Substitutions in an antibody Fv against AclJ

The target was AclJ from Actinomycetes, possibly a single domain of it: MSPMMYLPDEEDPDTIYVFASKAGAPTNPDWYYNLVTAGEAEIERGTEQYAVTVGEVTGEERDLLFAEQARRYPGFADYAEKTAGIRTIPVLALRRR

The starting Fv, with VH and VL each numbered sequentially, was: VH: EVKLLESGPGLVAPSESLSITCTISGFSLARTHMSWIRQPPGKGLEWLGVILGDGDTDFNSLFKSRLSITRDNSKSQVFLEMDSLQTDDTAMYYCAKHFGTALIQYWGQGTSVTVSS VL: EIVMTQSPKFMSTSIGDRVNITCKATQNVGNYLTWYQQKPGQSPQALIFLATKRFTGVPARFTGSGSGTDFTLTINNVKSEDLADYFCLQENSYPYTFGSGTKLEIK

The site comprised a target loop carrying Glu10 and Glu11 and a helical face carrying Glu60, Asp63, Leu64, Leu65, Ala67, Glu68 and Arg71. All structures and binding effects here are model predictions, not experimental findings. Each variant was made from the incumbent, the best design so far, and compared with it.

The first variant combined VH Phe27 to Asp, Ser28 to Lys and Gly100 to Ser. Phe27 had grazed target Glu11, while the backbones of Ser28 and Gly100 hydrogen-bonded to Glu11 and Glu10 respectively. Computed binding was far weaker. No reliable binding geometry emerged, and no single substitution could be blamed.

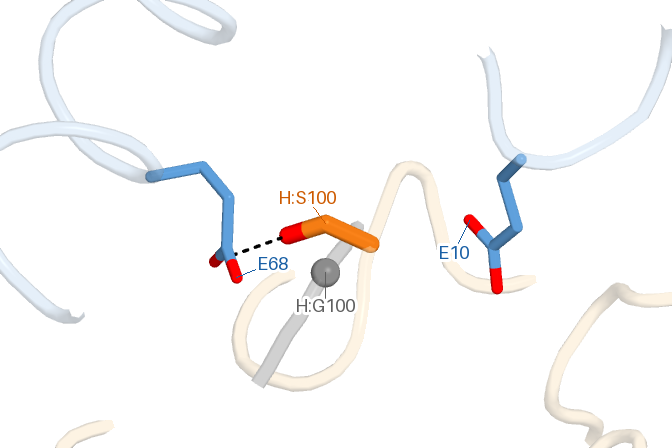
VH Gly100 to Ser by target Glu10 and Glu68, with the old side chain gray, the new one orange and target residues blue. Here and below, any dashes link polar atoms that lie close in one sampled model; the text counts only contacts that most of the models share.

Next came VH Thr32 to Val and Leu103 to Phe. Thr32 had no steady target contact, and Leu103 only brushed target Leu64 and Ala67. Predicted binding went up, making this the incumbent. Val32 rested against target Glu10 and Glu11, and Phe103 against Leu64 and Ala67. VH Phe27 and Ala30 also settled against Glu11 and Arg31 gained a backbone hydrogen bond to Glu10, though Ser28 lost its bond. Better nonpolar packing probably helped, but the credit belonged to the pair.

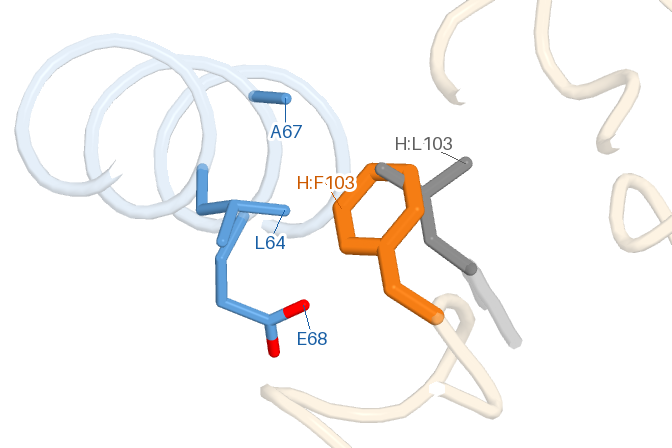
VH Leu103 to Phe by target Leu64, Ala67 and Glu68.

VL Leu50 to Lys was paired with Glu91 to Trp. Leu50 had lain against target Ala67, and the Glu91 backbone bonded to Arg71. The variant badly underperformed the incumbent in the prediction and could not be placed reliably. A charge at a nonpolar contact or a bulky ring near Arg71 might have been responsible.

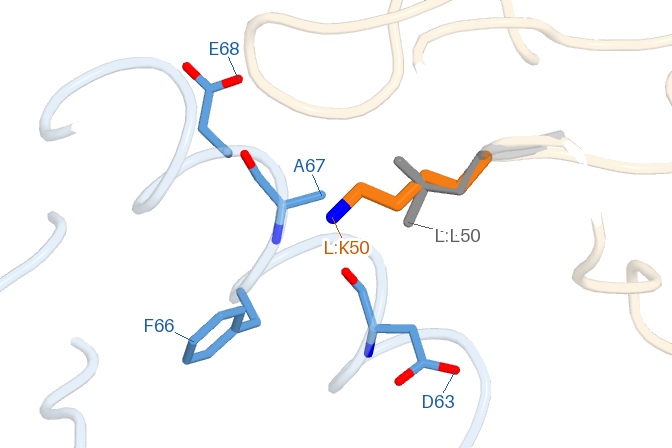
VL Leu50 to Lys, laid onto the earlier design's pose, by target Asp63, Phe66, Ala67 and Glu68.

VL Asn92 to Asp changed a residue whose backbone hydrogen-bonded to target Arg71. Computed binding was essentially unaltered, and the incumbent stayed. Asp92 kept that bond without forming a salt bridge, suggesting that the backbone was what mattered.

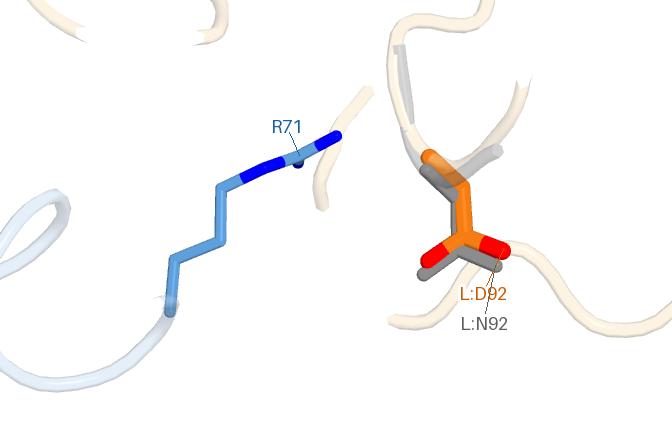
VL Asn92 to Asp by target Arg71.

VH Gly100 to His added a side chain where the backbone bonded to target Glu10. Predicted binding fell steeply. His100 kept the bond and touched target Asp9, Glu10 and Glu68, but VH Ala30 and Val32 lost contact with Glu11, and Arg31 lost its backbone-to-backbone bond. The ring probably disturbed the fit of CDR-H1, costing more than its new contacts returned.

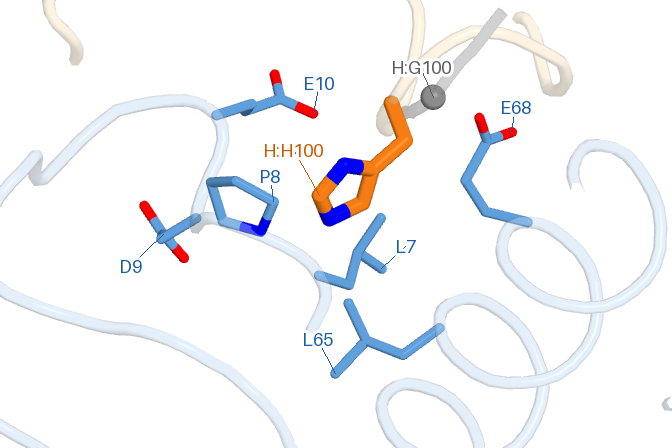
VH Gly100 to His among target Leu7, Pro8, Asp9, Glu10, Leu65 and Glu68.

VL Phe49 to His altered a framework residue that lay across target Glu60, Asp63 and Leu64. The modelled variant fell far short of the incumbent and had no dependable placement. A smaller, more polar ring presumably covered this patch poorly.

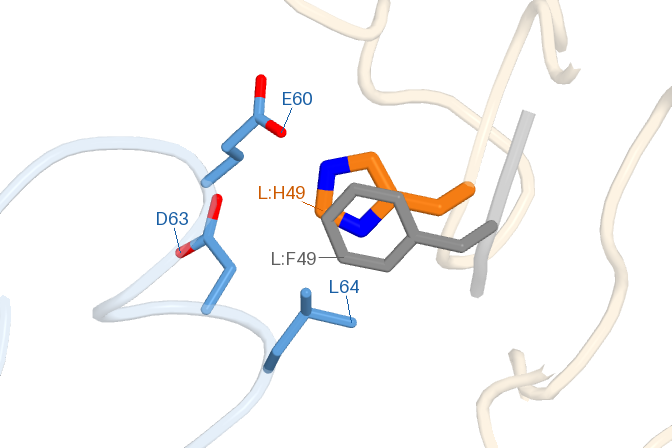
VL Phe49 to His by target Glu60, Asp63 and Leu64.

Another variant joined VH Leu29 to Val with VL Arg54 to Trp and Thr56 to Ala. Leu29 had skimmed target Glu10 and Arg54 had skimmed Glu60, while Thr56 bonded to Glu60 through both backbone and side chain. Computed binding was much weaker, with no trustworthy complex. Removing the Thr56 hydroxyl and a positive charge near Glu60 may have hurt, though neither was tested alone.

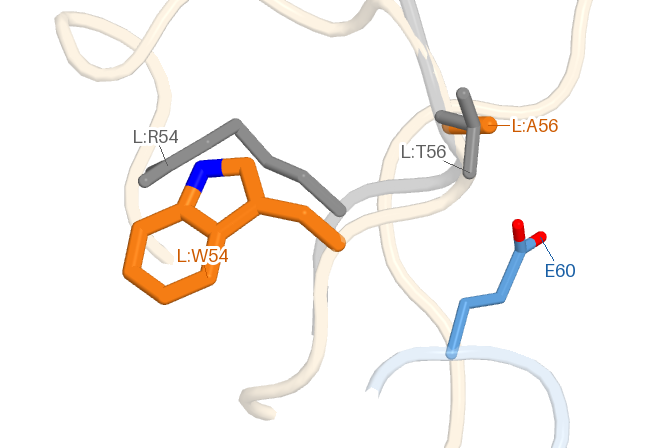
VL Thr56 to Ala and Arg54 to Trp by target Glu60.

VL Phe55 to Glu replaced a ring that by then only brushed target Glu60. Predicted binding dropped sharply. Glu55 put its negative charge close to Glu60, and repulsion likely outweighed a new hydrogen bond from VH Gln105 to that residue.

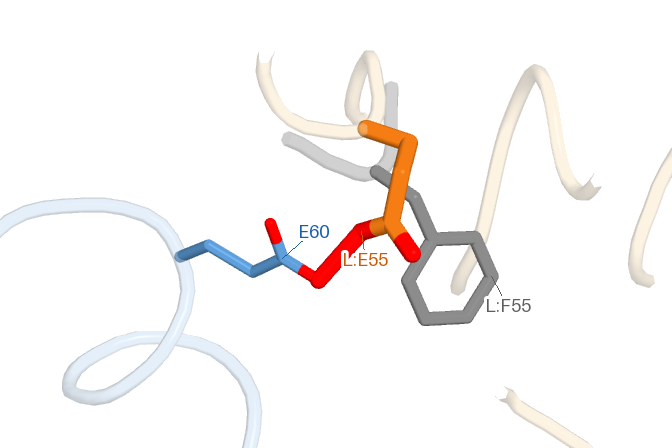
VL Phe55 to Glu by target Glu60.

VH Arg31 to Glu reversed the charge of a residue that leaned on target Glu10 and bonded to it backbone to backbone. The variant was predicted to trail the incumbent by a wide margin, and its placement was uncertain. The acidic loop probably repelled another carboxylate.

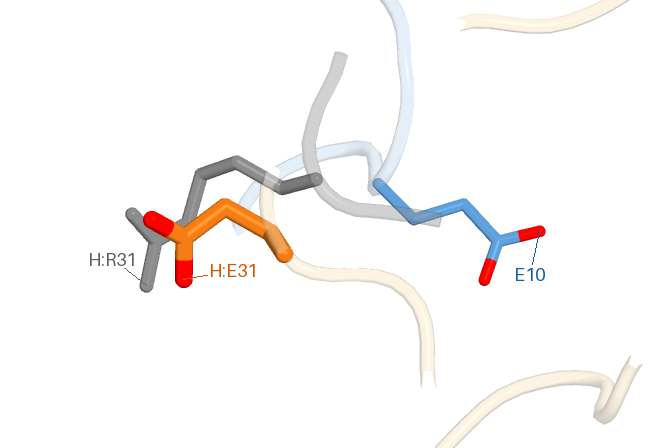
VH Arg31 to Glu by target Glu10.

VH His98 to Tyr came with VL Tyr32 to Leu. His98 had no steady target contact, whereas Tyr32 lay against target Arg71 and bonded to the Ala67 backbone. Computed binding was far weaker, with no convincing docked arrangement. Leucine lacks the ring and hydroxyl suited to those contacts, but Tyr98 could also have been at fault.

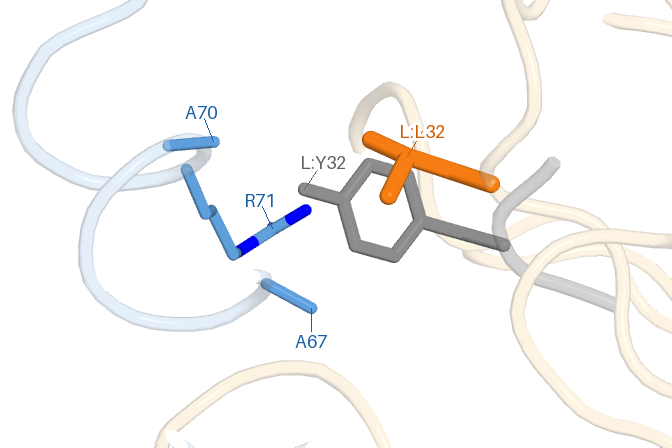
VL Tyr32 to Leu by target Ala67, Ala70 and Arg71.

VL Phe49 to Tyr added a hydroxyl to the ring covering target Glu60, Asp63 and Leu64. Predicted binding went down. Tyr49 kept those contacts and hydrogen-bonded to Asp63, while VL Tyr96 lost a bond to target Arg71. The contacts did not clearly explain the decline, though Tyr and His together suggested a preference for a nonpolar ring.

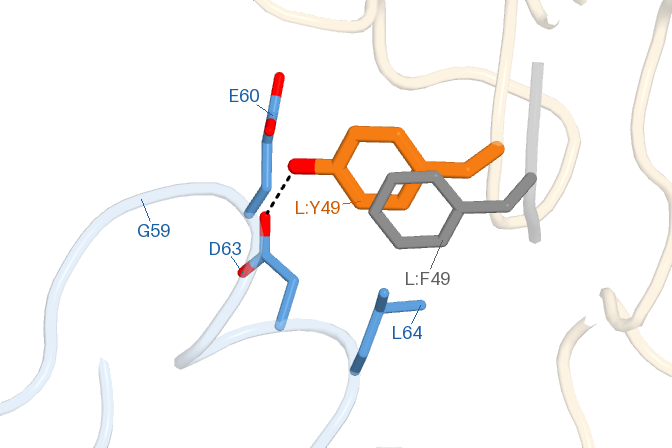
VL Phe49 to Tyr by target Gly59, Glu60, Asp63 and Leu64.

VL Phe49 to Tyr was then combined with VH Phe27 to Asp. Phe49 had covered the helical patch, and Phe27 had rested on target Glu11. The pair greatly underperformed the incumbent in the model. Tyr49 again bonded to Asp63 but left Leu64, Asp27 made no steady contact, and other CDR-H1 contacts with the loop disappeared. Since Tyr49 alone cost less, Asp27 likely added to the loss by putting acid near acid.

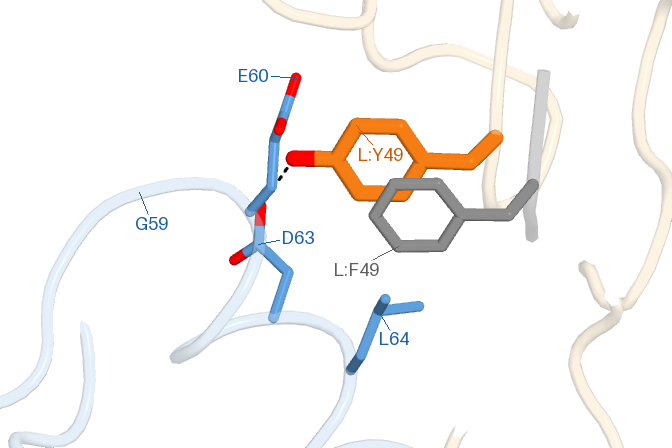
VL Phe49 to Tyr by target Gly59, Glu60, Asp63 and Leu64.

VH Ser28 to Asn and His33 to Asn were tried with VL Phe55 to Arg. Ser28 had grazed target Glu11, His33 had hydrogen-bonded to Glu10, and Phe55 had grazed Glu60. Computed binding was tighter, and all three were carried forward. Asn28 bonded to the Glu11 backbone, Asn33 only brushed Glu10, and Arg55 formed a salt bridge with Glu60. Charge pairing would fit the opposite result with Glu55, but the share due to Arg55 was not isolated.

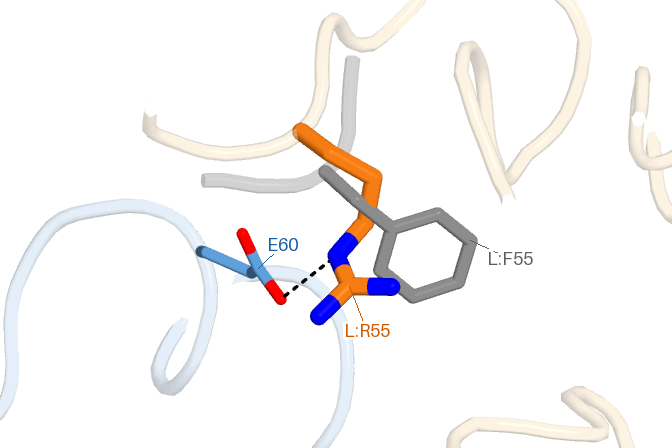
VL Phe55 to Arg by target Glu60.

VH Ala102 to Val enlarged a side chain that touched target Arg71. Predicted binding rose, giving a new incumbent. Val102 reached both Ala67 and Arg71, and VH Thr101 now bonded to Arg71 through its backbone instead of its side chain. The extra methyl groups probably filled spare room against the helix.

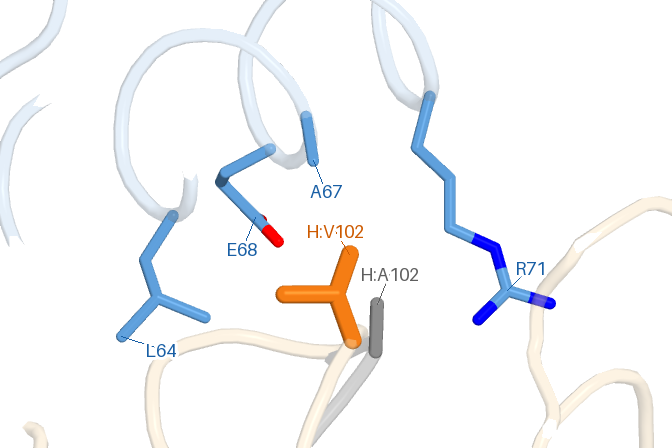
VH Ala102 to Val by target Leu64, Ala67, Glu68 and Arg71.

VH Val32 to Ser shrank a residue nestled against target Glu10 and Glu11. The variant was predicted to underperform the incumbent, which stayed. Ser32 only skimmed Glu11, VH Asn28 and Ala30 lost their packing there, and Arg31 lost its backbone bond to Glu10. Valine's nonpolar bulk apparently helped seat CDR-H1.

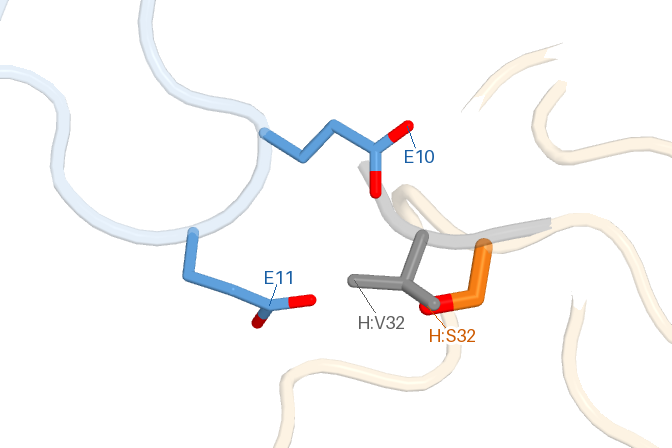
VH Val32 to Ser by target Glu10 and Glu11.

The best design overall carried VH Ser28 to Asn, Thr32 to Val, His33 to Asn, Ala102 to Val and Leu103 to Phe, plus VL Phe55 to Arg. It was predicted to bind far better than the start, with a confidently modelled interface.

Its sequence was: VH: EVKLLESGPGLVAPSESLSITCTISGFNLARVNMSWIRQPPGKGLEWLGVILGDGDTDFNSLFKSRLSITRDNSKSQVFLEMDSLQTDDTAMYYCAKHFGTVFIQYWGQGTSVTVSS VL: EIVMTQSPKFMSTSIGDRVNITCKATQNVGNYLTWYQQKPGQSPQALIFLATKRRTGVPARFTGSGSGTDFTLTINNVKSEDLADYFCLQENSYPYTFGSGTKLEIK

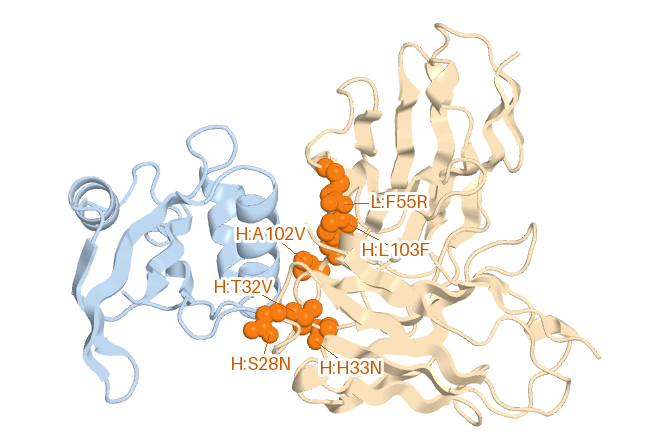
The whole final complex, with the target pale blue, the binder pale orange and side chains differing from the start as orange spheres.

At the target's Glu10 and Glu11 loop, the predictions favored Phe at VH 27, Val at VH 32, Arg over Glu at VH 31 and Gly at VH 100. Along the helix they favored nonpolar packing: VL Phe49 on Leu64, and VH Val102 on Ala67 and Arg71. The best design also set VH Phe99 and Phe103 against Leu64, VH Thr101 against Glu68, VL Tyr32 against Arg71, and VL Arg55 and Thr56 against Glu60. The predictions disfavored new acids near Glu10, Glu11 or Glu60, bulk at VH 100, and polar rings at VL 49, even one that gained a hydrogen bond.